# Mutating a minibinder against a YdhG-like domain-containing protein

Target, a YdhG-like domain-containing protein: MATSKSGAGFTAEERAAMKEHAQELKTAARRGKTTKADGEADVLAKIAELDEPDRGIATRIHEIVKSAAPDLTPKTWYGMPGWAKDGKIVCFFQPAAKFKARYGTLGFNDIATLDDGQMWPTAFAVTELTPATEARITELVKKAV

Starting binder: MIEEFREKAEEIEREFGVEPVWLVADEENNEIEAGFIIESNGKEKFVRLELIGGEIYVKQGNHIPHLEEEKLDSLDSKIIEIIREFLSQ

Modelled complex:
């Protein structure tokens, strides 16, 4: 284990996420091939571990992704809910409390097709879901695939 | 290719004294991944080396999960150069 001194290094939450990632890899290797049903069960289990409001937000985002982008495979990623295309995470939800952050984050990775000119957003703070926010997430997810 | 990957990870450990935080192989799918935390002058960098889908990737950064990704042509000296450059800072 590496020890950080000055500059803080990785937080305890980040180190825990690294350990979760290692376990995700071991589980995937044991299964051989992760099915969509396996991935959904994994994501739902992680969501169930969350406290409110993170749990409610993550639950709704999962349902939105399932509806708007049904070809994505749910997949946990560093212990977070994620949704993947061909094994690569397109988007994910970083819960606020689990990472000691002010807000949850809906993030989009490099393969998400959100391109719009020379600059576009790839991460969104989420504190509460309203019908307007859900509609916006739906549009983003549809564009990202 | 998994054996070459394991040898590269061992080379990194021998040359830099850095054990992987994980090294996980999926023999059935011919996939393997190793993660390293590298420290220099009070700063840390996370470096992840992956063999997935017959391709080799290095991912690096100082904030999880946001890592910069680069596809490599081979397991040769590129990962060693990345680590040396960080350690020289």
């Amino acid at each position: 284990m590496a020890t950080s001194k000055s500059g803080a290094g990785f937080t305890a939450e980040e180190r825990a996420a690294m350990k979760e990632h290692a376990q995700e890899l071991k589980t995937a290797a044991r299964r051989g091939k992760t099915t969509k049903a396996d991935g959904e069960a994994d994501v739902l289990a992680k969501i169930a571990e969350l406290d409110e409001p993170d749990r409610g937000i993550a639950t709704r985002i999962h349902e939105i992704v399932k509806s708007a982008a049904p070809d994505l495979t749910p997949k946990t990623w560093y212990g977070m809910p994620g949704w993947a295309k061909d094994g690569k995470i397109v988007c994910f939800f970083q819960p606020a409390a689990k990472f000691k952050a002010r807000y949850g984050t809906l993030g989009f990775n490099d393969i998400a097709t959100l391109d719009d000119g020379q600059m576009w957003p790839t991460a969104f703070a989420v504190t509460e879901l309203t019908p307007a926010t859900e509609a916006r997430i739906t549009e983003l997810v549809k564009k990202a695939v | 290719m998994i054996e070459e990957f394991r040898e590269k990870a061992e080379e990194i450990e021998r040359e830099f004294g850095v054990e992987p935080v994980w090294l996980v192989a999926d023999e059935e799918n011919n996939e393997i991944e190793a993660g390293f935390i590298i420290e220099s002058n009070g700063k840390e960098k996370f470096v992840r080396l992956e063999l997935i889908g017959g391709e080799i990737y290095v991912k690096q950064g100082n904030h999880i999960p946001h890592l910069e990704e680069e596809k490599l042509d081979s397991l040769d000296s590129k990962i060693i150069e990345i680590i040396r450059e960080f350690l020289s800072q």

Every structure and binding effect here is a computed prediction, not a measurement.

## Ile37 to Leu, Glu44 to Val

Binder Ile37, on strand 2, rests against target Phe10 and Met18. Binder Glu44, on strand 3, forms a salt bridge with target Arg15 and a hydrogen bond to target Phe10's backbone. The mutations severely compromise predicted affinity, leaving no reliable bound model. Valine cannot make glutamate's polar bonds, a plausible cause, though leucine may also contribute.

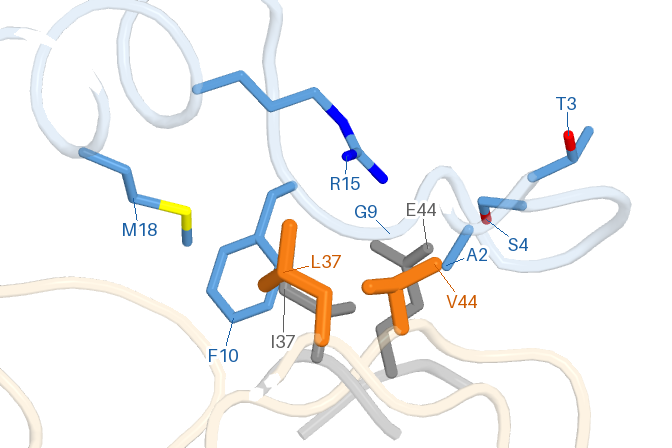
Ile37 to Leu and Glu44 to Val overlaid on the earlier pose near target Phe10, Arg15 and Met18, with old side chains gray, new ones orange and target residues blue. Each close-up shows one of several predicted models, with close polar atoms joined by dashes; the text follows the consensus of the predictions, so the two can differ.

## Asn62 to Pro

Binder loop residue Asn62 only grazes target Phe10. The mutant's predicted affinity sinks far below the working design's, and its placement becomes uncertain. So slight a contact explains little; proline may distort the loop's backbone.

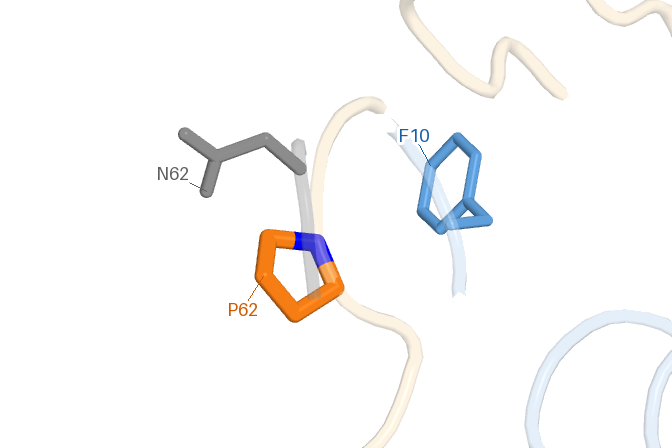
Asn62 to Pro overlaid on the earlier pose beside target Phe10.

## Ile64 to Arg, Pro65 to Glu

In the same binder loop, Ile64 nestles among target Phe10, Glu14, Met18 and Tyr78, while Pro65 meets target Trp77, Tyr78, Met80 and Phe92. The predicted call is sharply reduced binding. No convincing complex emerges, probably because charged side chains suit this largely hydrophobic surface poorly.

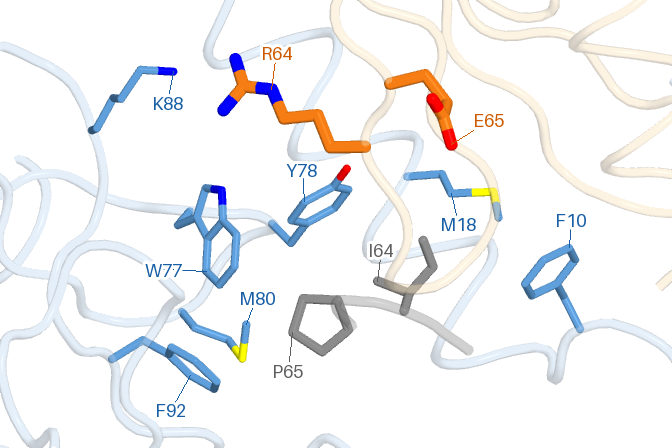
Ile64 to Arg and Pro65 to Glu overlaid on the earlier pose near target Met18, Trp77, Tyr78 and Phe92.

## Glu33 to Leu

Binder Glu33, on strand 2, hydrogen-bonds to target His21 and touches target Leu25. With leucine in place, modelled engagement is far worse than the working design's. The binder finds no dependable position, suggesting that hydrophobic bulk cannot replace the polar contact.

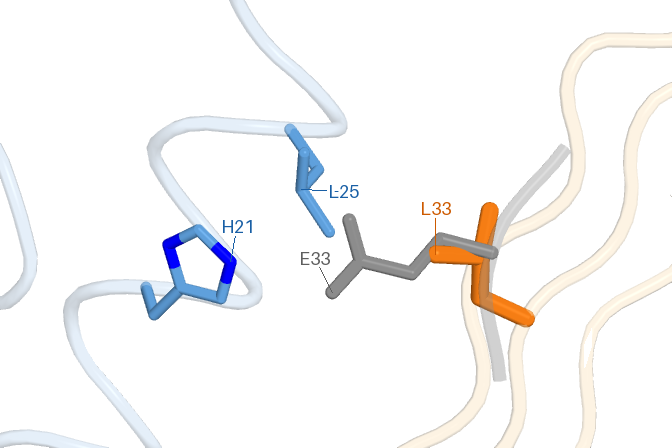
Glu33 to Leu beside target His21 and Leu25.

## Trp22 to Leu, Asp26 to Leu

On binder strand 1, Trp22 covers the target's helical residues Met18, His21, Ala22 and Leu25, and Asp26 touches target Ala29. These mutations badly compromise computed affinity. No trustworthy pose remains. Losing the broad indole ring is the likely problem, but the two changes are not separated.

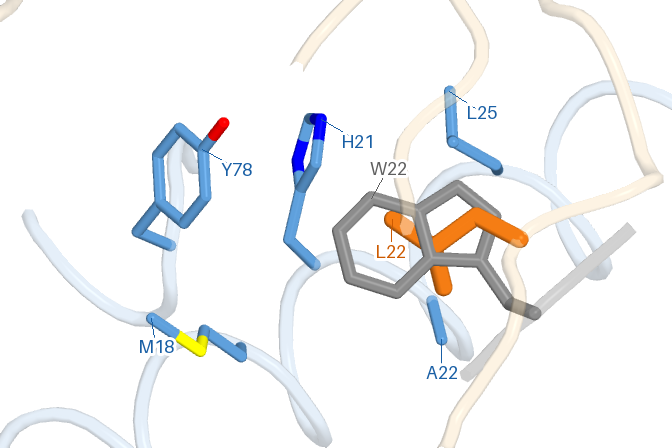
Trp22 to Leu against target Met18, His21, Ala22 and Leu25.

## Leu67 to Phe

Binder loop residue Leu67 just brushes target Tyr78. This mutant's predicted affinity rises above the working design's, so the mutation is kept. Phe67 now sits against that tyrosine, as does binder Phe46, while binder Pro65 lets go of it. The larger ring probably reaches a surface that leucine could not cover.

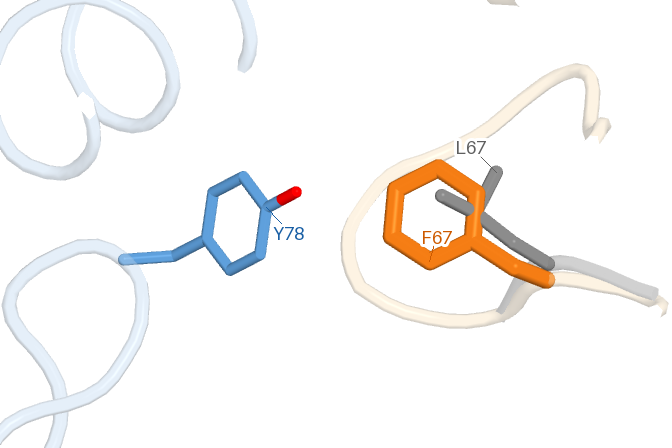
Leu67 to Phe beside target Tyr78.

## Glu28 to Lys

Glu28, in a binder loop, has no lasting contact with the target. The prediction is essentially unchanged binding, and Glu28 stays. Lysine finds no steady partner either, which probably explains why reversing the charge matters so little.

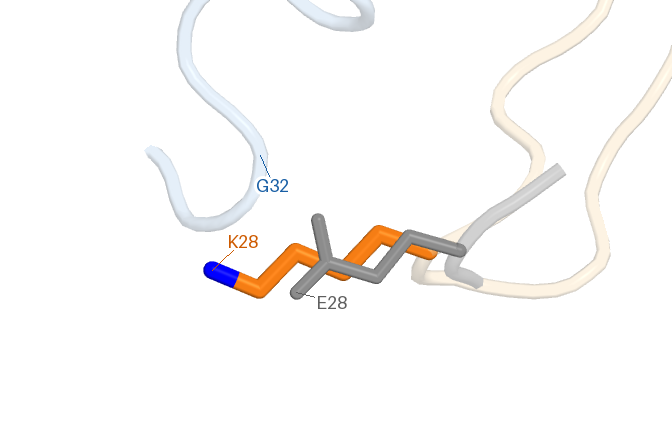
Glu28 to Lys near target Gly32.

## Arg6 to Leu, Phe46 to Leu

Binder Arg6, on helix 1, makes no sustained target contact; binder Phe46, on strand 3, presses against target Phe10, Met18 and Tyr78. With both leucines in place, predicted engagement is far better, and both join the working design.

Leu46 keeps target Phe10 and Met18 but releases Tyr78, and binder Lys43 leaves target Ala8. Leu6 remains out of contact. The smaller residue at 46 may relieve crowding, although an indirect effect of Leu6 cannot be excluded.

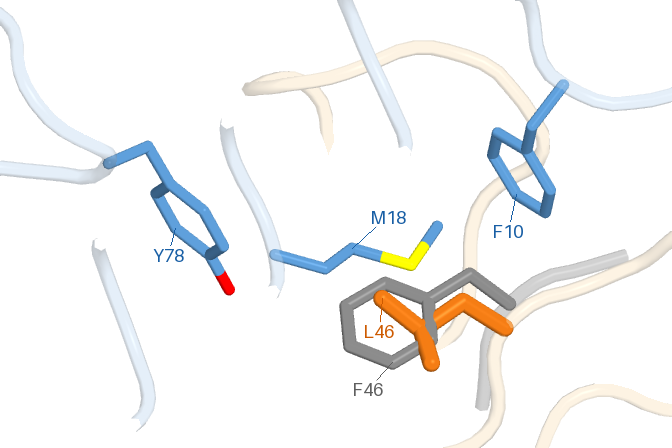
Phe46 to Leu among target Phe10, Met18 and Tyr78.

## Arg48 to Val, His63 to Arg

Binder Arg48, on strand 3, hydrogen-bonds to target Tyr78, and binder loop residue His63 skims target Phe10 and Glu14. The mutations boost predicted affinity and are carried forward.

Val48 only grazes target Tyr78, and Arg63 lightly touches target Ser6, Phe10 and Glu14. Binder Trp22 trades target Leu25 for Tyr78, and binder Tyr57 meets target Lys88, though binder Lys59 brings a like charge near that lysine. Repacking may outweigh the lost hydrogen bond, but neither mutation can be credited alone.

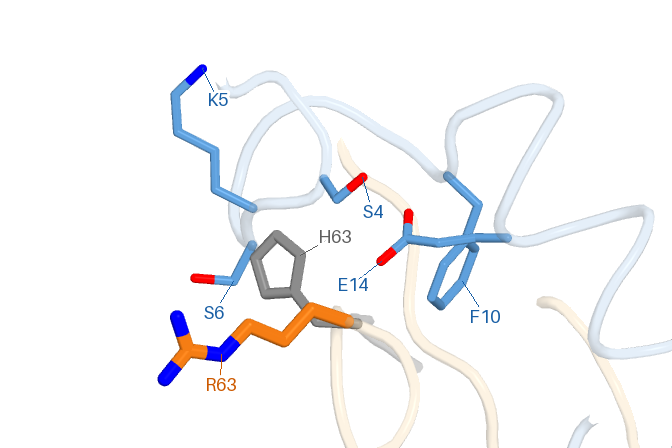
His63 to Arg near target Ser6, Phe10 and Glu14.

## Ile64 to Val, His66 to Arg

Binder Ile64 occupies its hydrophobic patch, its backbone hydrogen-bonded to target Glu14 and Gln94; nearby binder His66 brushes target Phe92 and Gln94. Predicted affinity stays level with the working design's, so neither mutation is adopted. Val64 preserves isoleucine's contacts, while Arg66 merely skims target Phe92, Thr122 and Ala123. A smaller branched hydrophobe apparently suffices at 64.

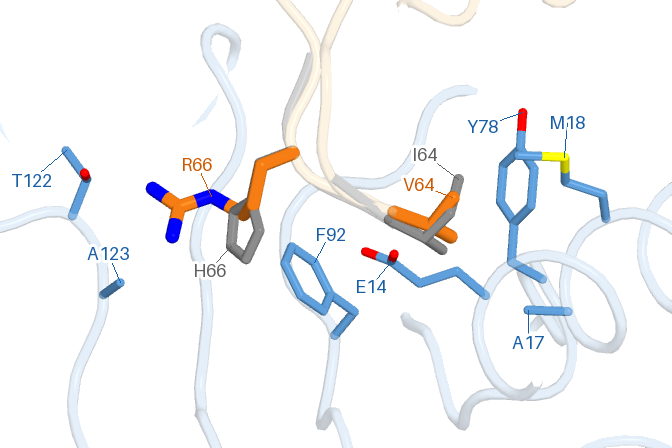
Ile64 to Val and His66 to Arg near target Glu14, Met18, Tyr78 and Phe92.

## Asp26 to Met, Glu33 to Ala

On the binder's sheet, Asp26 touches target Ala29 and Glu33 bonds to target His21. The predicted call is reduced binding, and the pair is dropped. Met26 still meets target Ala29, but Ala33 loses the hydrogen bond and scarcely reaches target Leu25. As with leucine at 33, the missing bond is a likely cause, though Met26 may share responsibility.

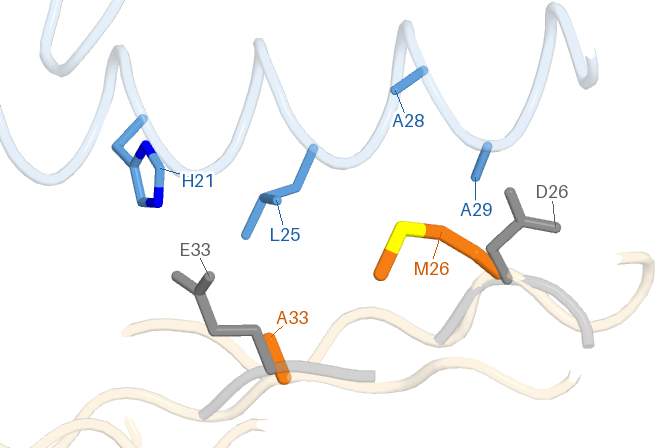
Asp26 to Met and Glu33 to Ala along target His21, Leu25 and Ala29.

## Asn62 to Leu, Pro65 to Tyr

In the binder loop, Asn62 grazes target Phe10 and Pro65 fits against target Trp77, Met80 and Phe92. With these mutations in place, the target is predicted to be engaged far worse. There is no credible bound structure to inspect. Tyrosine may be too bulky, or either change may reshape the loop.

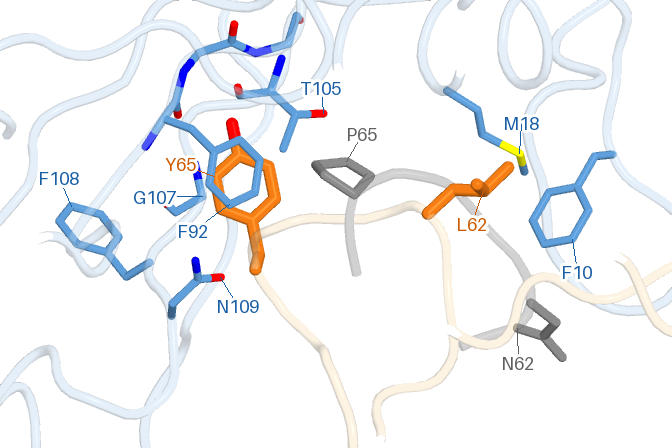
Asn62 to Leu and Pro65 to Tyr overlaid on the earlier pose near target Phe10, Phe92 and Gln94.

## Ile64 to Lys

Binder Ile64 contacts target Phe10, Glu14, Met18 and Tyr78. The mutation severely compromises modelled affinity. Lys64 only brushes target Glu14 and Gln94, losing both the packing and the backbone hydrogen bonds. Burying a charge here probably costs too much, even beside a glutamate, which also fits the earlier arginine mutant.

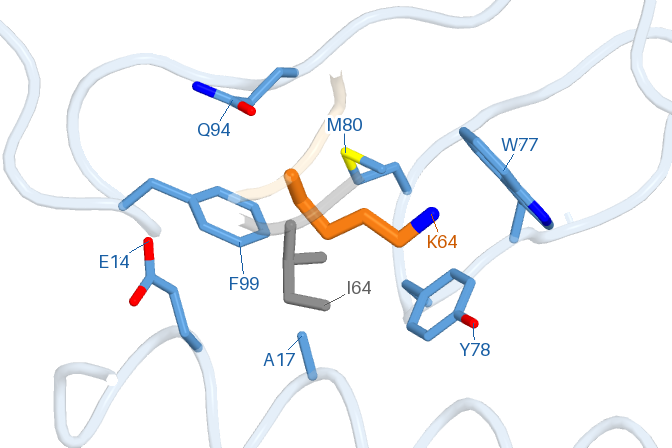
Ile64 to Lys near target Glu14, Tyr78 and Gln94.

## Lys43 to Glu, Glu50 to Gln

On binder strand 3, Lys43 has no steady partner, while Glu50 forms a salt bridge with target Lys88. The mutant's computed affinity stays about level, and the working design is unchanged. Glu43 skims target Gly7 and Ala8, and Gln50 loses the bridge. That ion pair seems dispensable, perhaps because water competes for both charges.

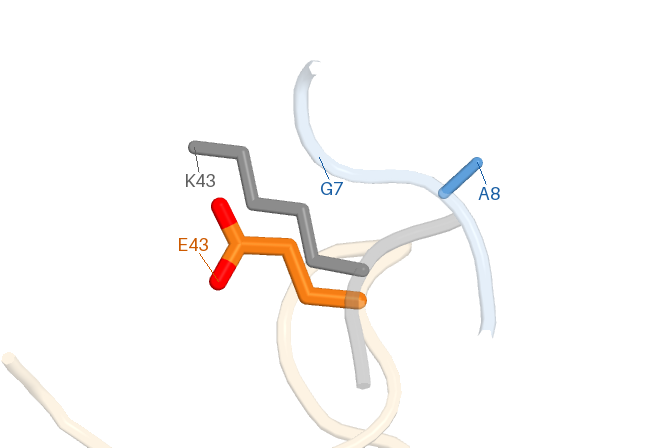
Lys43 to Glu beside target Gly7 and Ala8.

## Gly61 to Leu

Binder Gly61, on strand 4, makes only glancing contact with target Phe10. The prediction is greatly reduced binding. Leu61 just reaches target Phe10 and Tyr78, while binder Ile64 loses its hold on target Phe10. Adding a side chain may displace the adjoining loop or disfavor a backbone shape that glycine allows.

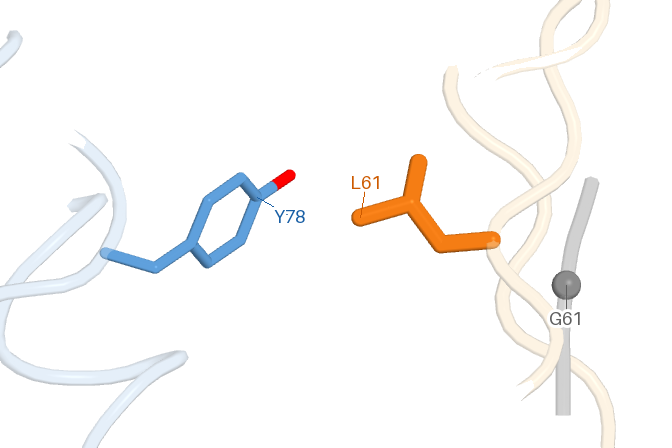
Gly61 to Leu beside target Tyr78.

## Asp26 to Glu, Leu46 to Phe

On the binder's sheet, Asp26 touches target Ala29, and Leu46 lies against target Phe10 and Met18. With both mutations in place, predicted engagement is worse than the working design's. Glu26 adds target Gly32 and Phe46 regains target Tyr78, but binder Ile64 loses target Phe10. This again suggests that phenylalanine crowds position 46, although neither comparison isolates it.

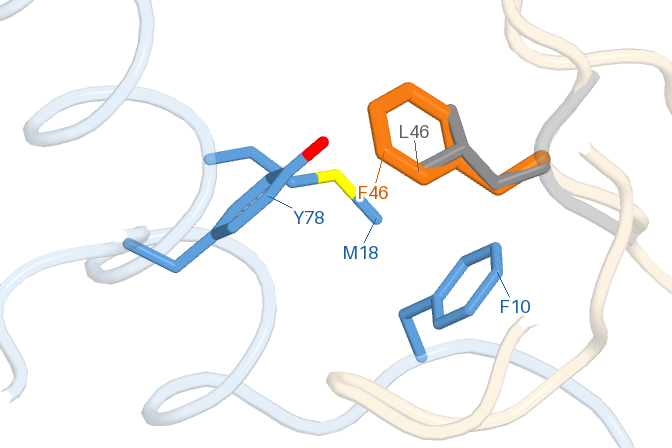
Leu46 to Phe among target Phe10, Met18 and Tyr78.

## Ile64 to Tyr

Binder Ile64 combines backbone hydrogen bonds with packing that includes target Phe10 and Met18. The mutation heavily compromises expected affinity. Tyr64 contacts target Glu14, Ala17, Tyr78 and Phe99, giving up Phe10, Met18 and the backbone bonds. The ring appears too large for isoleucine's niche.

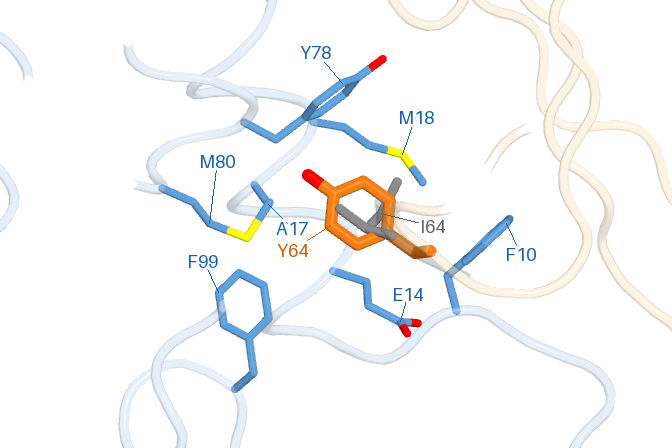
Ile64 to Tyr among target Glu14, Ala17, Tyr78 and Phe99.

## Lys43 to Gln, Glu69 to Arg

Binder Lys43 lacks a stable contact, and binder Glu69, on strand 5, forms a salt bridge with target Lys88. Predicted affinity stays level with the working design's, and neither mutation is kept. Gln43 grazes target Gly7, while Arg69 gives up the bridge and brushes target Asp110 and Ile111. Binder Lys59 also no longer sits close to target Lys88, so reduced repulsion may offset the loss.

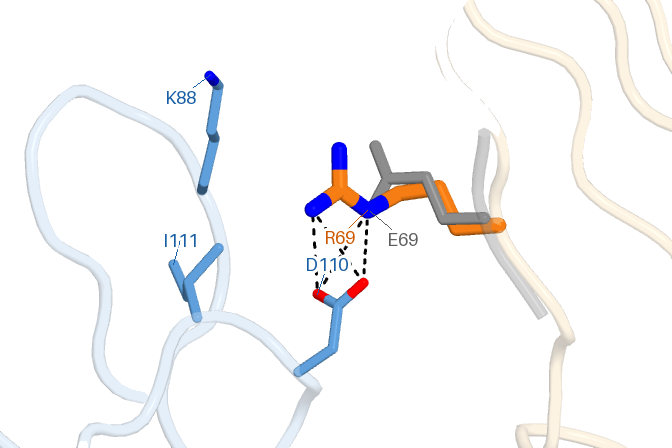
Glu69 to Arg near target Lys88, Asp110 and Ile111.

## What the predictions favor

The best design carries Arg6 to Leu, Phe46 to Leu, Arg48 to Val, His63 to Arg and Leu67 to Phe. It is predicted to bind far better than the starting binder, with a confidently modelled interface.

Final binder: MIEEFLEKAEEIEREFGVEPVWLVADEENNEIEAGFIIESNGKEKLVVLELIGGEIYVKQGNRIPHFEEEKLDSLDSKIIEIIREFLSQ

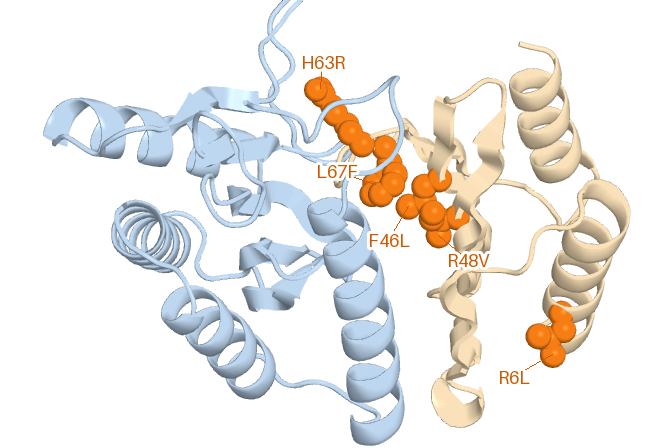
The final complex, with the target pale blue, the binder pale orange and side chains that differ from the start as orange spheres.

The predictions favor closely fitted hydrophobic packing around target Phe10, Met18, Trp77 and Tyr78. In the binder loop, that means isoleucine or valine at 64, proline at 65 and phenylalanine at 67, with Gly61 and Asn62 left intact. On the binder's sheet, they favor broad Trp22 against the target helix and aliphatic side chains at 37, 46 and 48, with Glu33 bonding to target His21 and Glu44 to target Arg15. Several of these preferences rest on paired mutations and are less certain.

Avoid charges at binder positions 64 and 65, extra bulk at 46, 61, 64 or 65, proline at 62, and nonpolar replacements for Glu33 or Glu44. The charge changes tried at binder positions 28, 43, 50, 66 and 69 make little predicted difference.